Q: How can a binder grip a surface where acidic side chains and exposed backbone, which need polar partners once buried, sit beside greasy residues? That is the problem at this site on an S-protein homolog from Fagaceae. The binder is a nanobody, and both chains are numbered sequentially.

Target: MMSTLKSFVIFLLWLYFASSIHAKVHVHVTNMLQDGRSMNIHCQSKDDDLGNIILKNGDEIEWSFSLNFWGTTFFYCDVQWGNLNYHFDVYSNKRDHKRCHSECRWMISDYGSLYGYDQESGKWGSFPLKPM

Starting nanobody: QVQLQESGGGLVQAGGSLRLSCAASGSISSNYYMTWYRQAPGKQREWVATMISGGSKSYASSVEGRFTLSRDNAKNTVYLQMNSLKPEDTAVYYCNLYQDGDSYWGQGTQVTVSS

Here is the predicted structure of the unmutated complex.
Amino acid sequence: MMSTLKSFVIFLLWLYFASSIHAKVHVHVTNMLQDGRSMNIHCQSKDDDLGNIILKNGDEIEWSFSLNFWGTTFFYCDVQWGNLNYHFDVYSNKRDHKRCHSECRWMISDYGSLYGYDQESGKWGSFPLKPM
Amino acid sequence: QVQLQESGGGLVQAGGSLRLSCAASGSISSNYYMTWYRQAPGKQREWVATMISGGSKSYASSVEGRFTLSRDNAKNTVYLQMNSLKPEDTAVYYCNLYQDGDSYWGQGTQVTVSS
Repeated sequence: MMSTLKSFVIFLLWLYFASSIHAKVHVHVTNMLQDGRSMNIHCQSKDDDLGNIILKNGDEIEWSFSLNFWGTTFFYCDVQWGNLNYHFDVYSNKRDHKRCHSECRWMISDYGSLYGYDQESGKWGSFPLKPM
Repeated sequence: QVQLQESGGGLVQAGGSLRLSCAASGSISSNYYMTWYRQAPGKQREWVATMISGGSKSYASSVEGRFTLSRDNAKNTVYLQMNSLKPEDTAVYYCNLYQDGDSYWGQGTQVTVSS
């Protein structure tokens, strides 16, 4: 009787944990350059390289992933327009787990400006966009 | 569930051409990334080229101008036309489909370029 209840509780914890592992995060990066230019964007993780994408003004790229068990899920992007090149961490679990639990929205604008939406506060914040 | 099958590899002399195919079966998302990678013995996997669902294409600098992506949507197949092949192109070529947070891999096709 106690062994059966313990097994049931362990099973329920496993189901909850497995559900959390398979929870998906959607990342959106939008080209908000004011002069109508396209940008090149190249996003990747340790295991996935999405390739270099030409992102037209006002358009976004979007992808999704499941958070890994160890909390080490990490994506970064390089962006380029004209002679300007920038780098940013588009998803870092330590920084982003709370602020964008399902939808991680980014806007890139002139002068190397990067804005990220915070789902907890409902506000856009400024983030580093590192010149290369 | 998606399964990928590469084909079209083989032995070819330097300067020659091969056309690789990556045929997908199963449910293909309206938002996907189809990528070719290659791996030579003892080396890290190398990104070669990507086609996205909207038709945009990109290439690694080492293959730009020599390799061309195309697709046949009716057959759910992406092609890699490889021209002006060099011995350093020798590798196992893998196709990858990234959709809905999951990666699907083919088993690879060997390309060998003799000098």

A: It has to replace the hydrogen bonds that water provides while fitting against the nonpolar patches. Every structure and outcome here reflects a computed view of the interface, not a laboratory measurement.

Q: The starting nanobody is the working design. What happens with Y98D and G101L, both in its CDR3 loop?

A: Y98 lies against target D48, L50 and W63 and hydrogen-bonds to the backbone of target S64, while G101 pairs with S64 backbone to backbone. The changes are predicted to destabilize the complex, and no reliable binding arrangement emerges. Losing the ring and putting an acid near D48 may hurt, but the leucine could also be responsible.

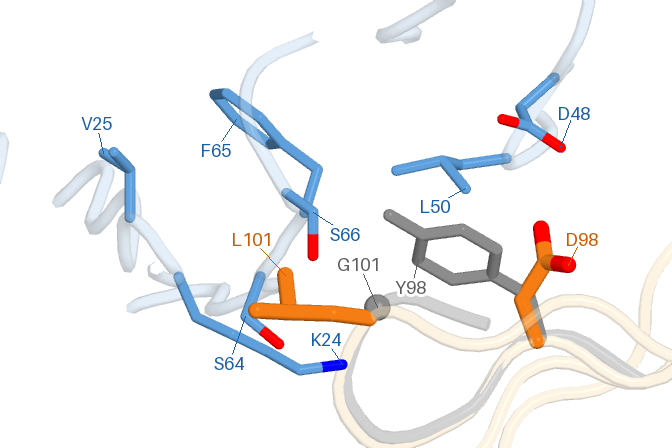
Y98D and G101L are overlaid on the earlier pose near target D48, L50 and S64, with old side chains gray, new ones orange and target residues blue. Here and below, any dashes link polar atoms that lie close in one sampled model; a bond that most other predictions lack is treated as absent in the text.

Q: What about Y98W, together with S58N in CDR2?

A: S58 hydrogen-bonds to the backbone of target N52, and Y98 bridges target L50 and W63. This design is also predicted to destabilize the complex, leaving the binder's placement uncertain. Tryptophan is aromatic, but it is bulkier and lacks tyrosine's hydroxyl, which may matter.

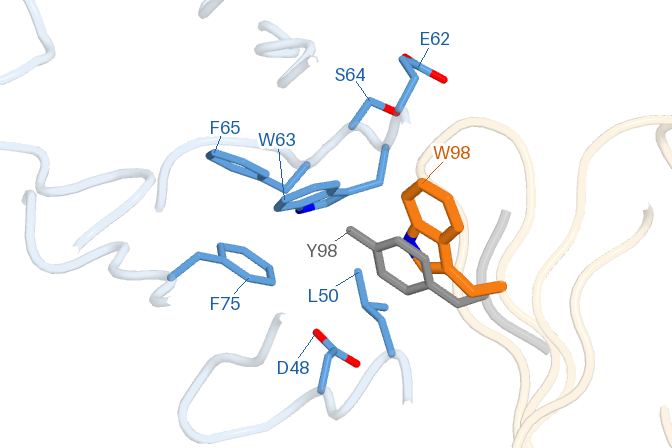
Y98W is overlaid on the earlier pose beside target D48, L50, W63 and S64.

Q: And S58D with S103Y, in CDR3?

A: Both serines make hydrogen bonds, S58 to the target's N52 backbone and S103 to its D48. Replacing them is predicted to destabilize the complex. No dependable contacts emerge, though aspartate adds charge near an acidic surface and tyrosine may be too long to keep the bond to D48.

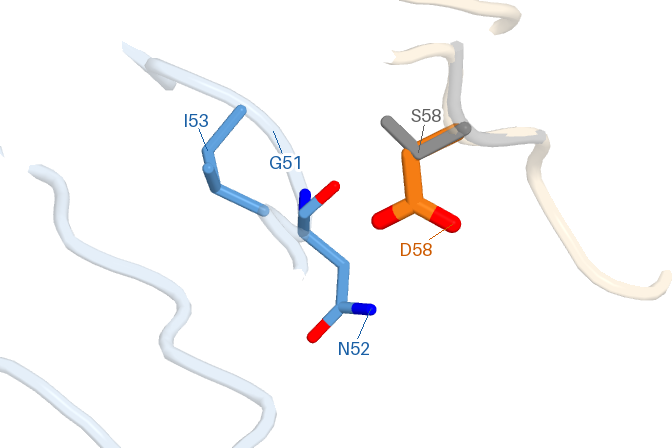
S58D is overlaid on the earlier pose near target G51, N52 and I53.

Q: How do S58L and G101R fare?

A: S58 and G101 both bond to target backbone, at N52 and S64 respectively. The prediction is a destabilized complex, with no clear docking position. Leucine's side chain cannot hydrogen-bond, and arginine may crowd the close backbone pairing that glycine allows.

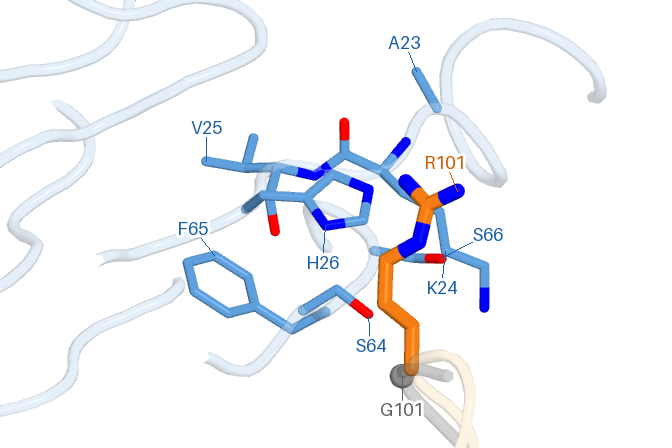
G101R is overlaid on the earlier pose near target K24, H26 and S64.

Q: What does T50Q do alone?

A: The binder's T50, in CDR2, only grazes target L50 and G51. Glutamine there is predicted to destabilize the complex. Its contacts are uncertain, but the longer side chain may lack room against this target loop.

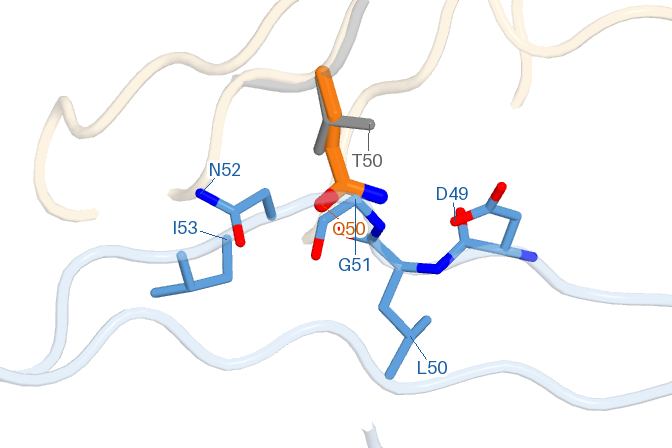
T50Q is overlaid on the earlier pose beside target L50, G51 and N52.

Q: And Y98N alone?

A: This replaces the tyrosine resting on target D48, L50 and W63, and it is predicted to destabilize the complex. The binder has no trustworthy placement. Here the loss traces to position 98 itself, probably because asparagine can neither cover that patch nor reach the target's S64 backbone.

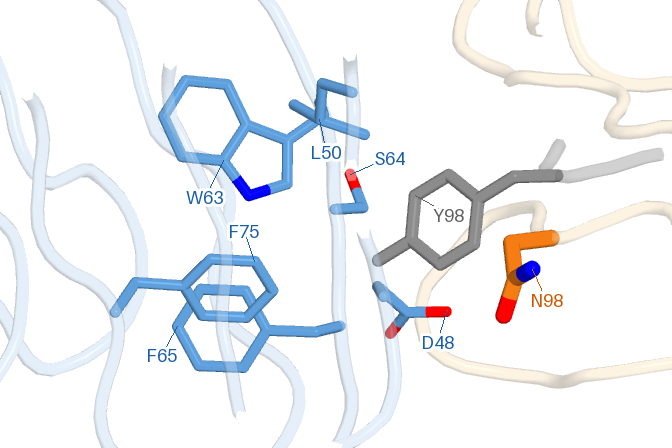
Y98N is shown with target D48, L50, W63 and S64.

Q: What about T50S?

A: Swapping the threonine that brushes target L50 and G51 leaves predicted stability about the same, so the starting sequence remains the working design. Serine hydrogen-bonds to the backbone of target N52. An added bond need not be a net gain, perhaps because it only replaces one to water.

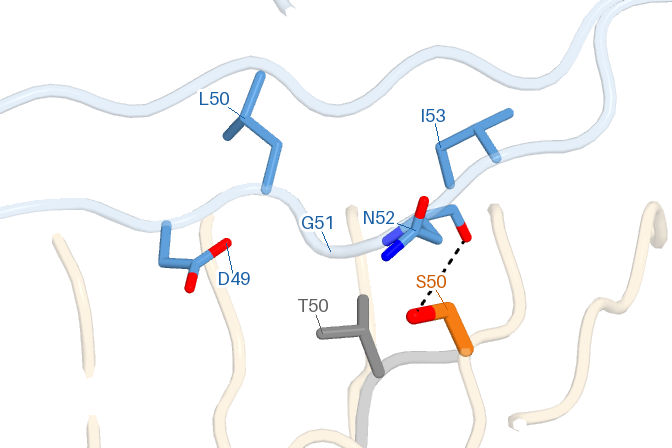
T50S is shown with target L50, G51, N52 and I53.

Q: What follows from Y33H, in CDR1, with S103T?

A: Y33 leans on target L50 and I53 and bonds to the E62 backbone, while S103 bonds to target D48. Together the changes are predicted to stabilize the complex greatly, and this becomes the working design.

H33 hydrogen-bonds to the backbones of both L50 and E62 and touches target I61, while T103 keeps the D48 bond. The binder's S58 shifts its backbone partner from target N52 to I54, and its D100 gains a bond to target S64. Binder N31 loses its bond to the E62 backbone, and binder I52 loosens from I53. Histidine's compact ring, with two nitrogens, plausibly bridges two stretches of backbone, but the credit cannot be separated from threonine's.

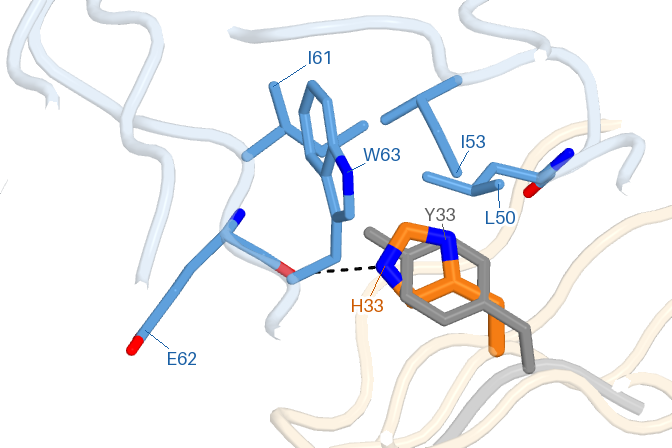
Y33H is shown with target L50, I53, I61 and E62.

Q: From there, what do I52G, in CDR2, and Y98W do?

A: I52 now just skims target I53, and Y98 still meets target D48, L50, W63 and S64. The pair is predicted to destabilize the complex severely, with no settled arrangement. Tryptophan may again fit poorly, and glycine may make CDR2 too flexible.

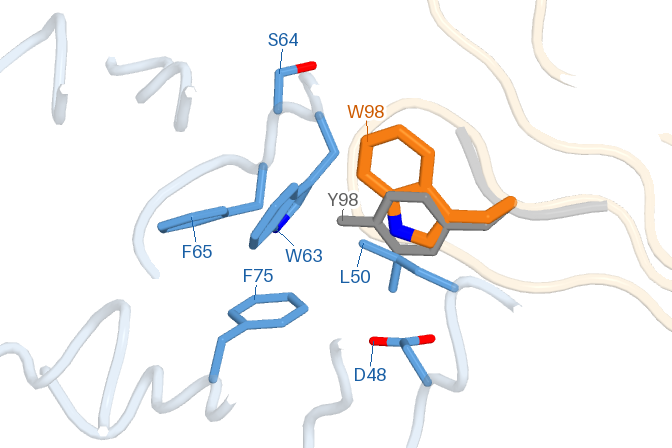
Y98W is overlaid on the earlier pose near target L50, W63, S64 and F75.

Q: How about H33N with S58I?

A: H33 links the target's L50 and E62 backbones, while S58 sits against target I53 and I54 and bonds to the I54 backbone. A large destabilization is predicted, and the new contacts cannot be trusted. Asparagine may be too short to make the bridge, and isoleucine has no hydroxyl to offer.

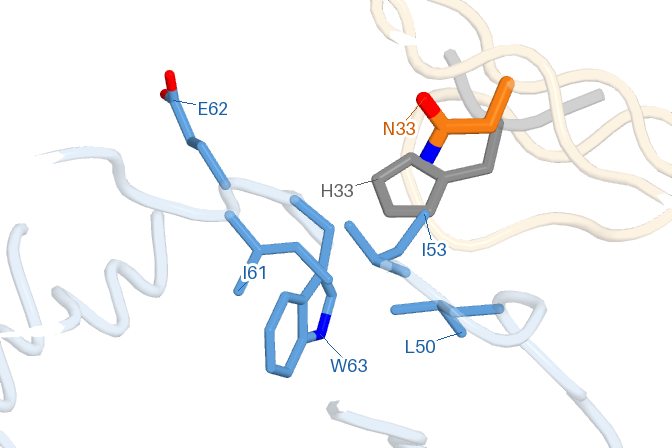
H33N is overlaid on the earlier pose near target L50, I61 and E62.

Q: What of M34L in CDR1 and S56I in CDR2?

A: Neither original residue touches the target consistently. The changes are predicted to stabilize the complex, and both join the working design. I56 now rests against target D59, while L34 still makes no steady contact. Isoleucine may extend the buried surface, though an indirect effect of leucine on the nanobody's shape is also possible.

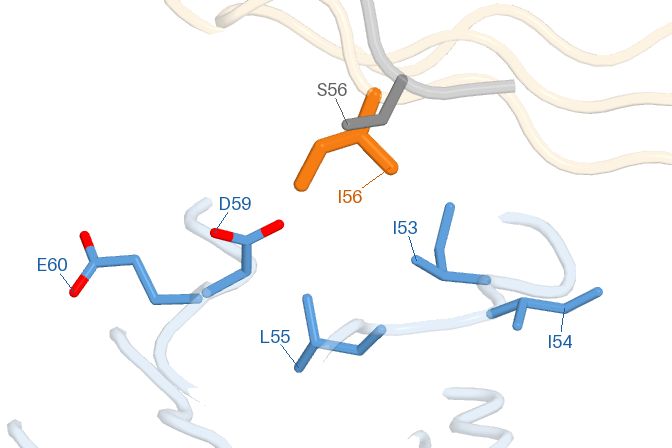
S56I is shown with target I53, I54 and D59.

Q: And I52T?

A: In the working design, binder I52 contacts target I61. Threonine is predicted to stabilize the complex and is carried forward. T52 makes only glancing contact with target I53, but binder I56 now settles against that residue. The smaller side chain may help by giving its neighbour room.

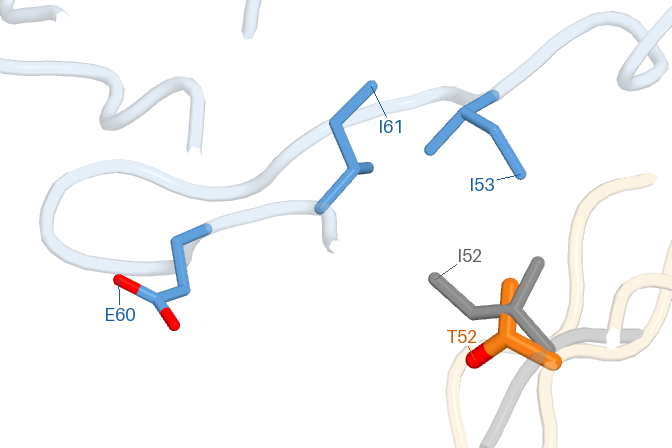
I52T is shown with target I53, E60 and I61.

Q: What does H33F do?

A: H33 touches target L50 and bonds to the L50 and E62 backbones. Phenylalanine is predicted to destabilize the complex sharply. It lies against target L50, I53 and W63 but makes neither hydrogen bond. Binder Y37 also loses its bond to target D49, and binder T50 its contact with target G51. This single change suggests that nonpolar contact cannot replace histidine's polar bridge.

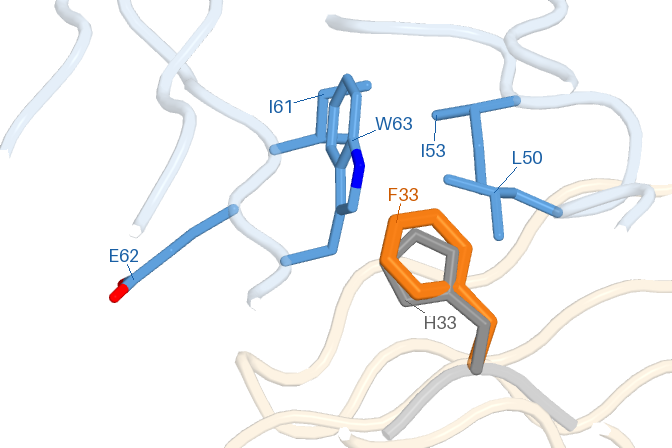
H33F is shown with target L50, I53, E62 and W63.

Q: And H33T with T103S?

A: H33 holds those same two target backbone sites, and T103 bonds to target D48. This design is predicted to destabilize the complex greatly. The nanobody docks differently, with T33 touching target L50 and bonding to the D49 backbone, and S103 lacking a steady partner. Threonine probably cannot span the gap to target E62, though either change may contribute.

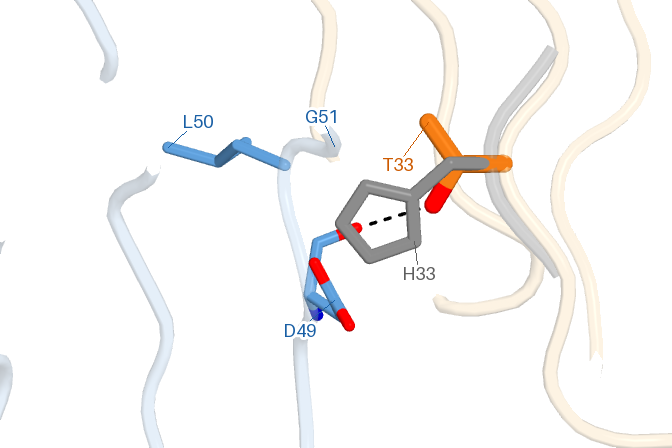
H33T is shown near target D49, L50 and G51, with the old binder overlaid on the new pose.

Q: What about N31A, in CDR1, with Y98L?

A: N31 touches and hydrogen-bonds to target E62. Y98 covers target D48, L50, W63 and now F75, and bonds to the S64 backbone. Replacing both is predicted to destabilize the complex markedly, leaving no convincing placement. Both new side chains are smaller and unable to hydrogen-bond, so either could account for the loss.

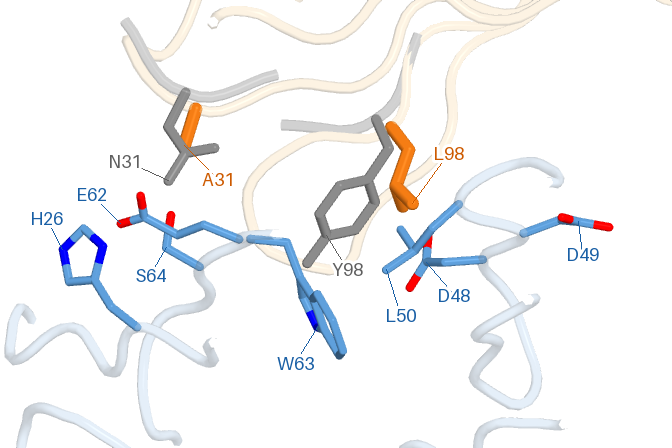
Y98L and N31A are overlaid on the earlier pose near target D48, L50, E62 and W63.

Q: Which design comes out best overall?

A: The one carrying Y33H, M34L, I52T, S56I and S103T. Its interface is modelled with confidence, and its complex is predicted to be far more stable than the starting one.

Final nanobody: QVQLQESGGGLVQAGGSLRLSCAASGSISSNYHLTWYRQAPGKQREWVATMTSGGIKSYASSVEGRFTLSRDNAKNTVYLQMNSLKPEDTAVYYCNLYQDGDTYWGQGTQVTVSS

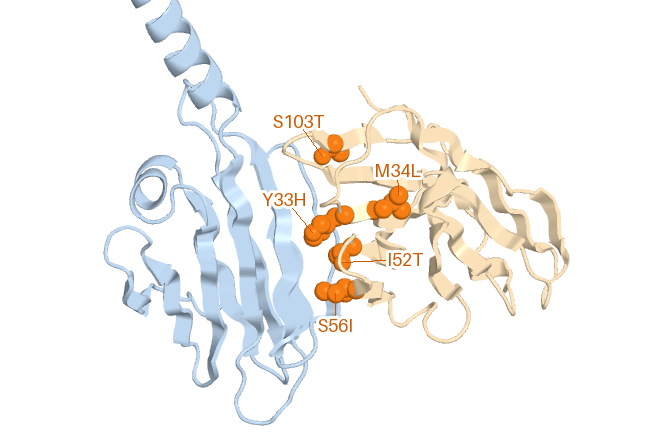
The whole final complex is shown with the target pale blue, the binder pale orange and side chains that differ from the start as orange spheres.

Q: So what does this target want from a binder?

A: The predictions favor hydrogen bonds to its exposed backbone, surrounded by closely fitted nonpolar contact. The clearest cases are histidine at binder position 33, bridging target L50 and E62, and tyrosine at 98, covering target L50 and W63 while bonding to S64. Small hydroxyl residues suit binder positions 50 and 52, with isoleucine at 56 beside target I53.

Support is less direct for binder N31, S58, G101 and T103, which change only in pairs and bond to target E62, I54, S64 and D48 respectively. Binder Y37, W47 and D100 are untested, but in the final model Y37 bonds to target D49, W47 touches target N52, and D100 forms a salt bridge with target K24.

The predictions argue against a purely nonpolar ring at binder position 33, giving up tyrosine at 98, glutamine at 50 and, more tentatively, larger side chains at 58 and 101.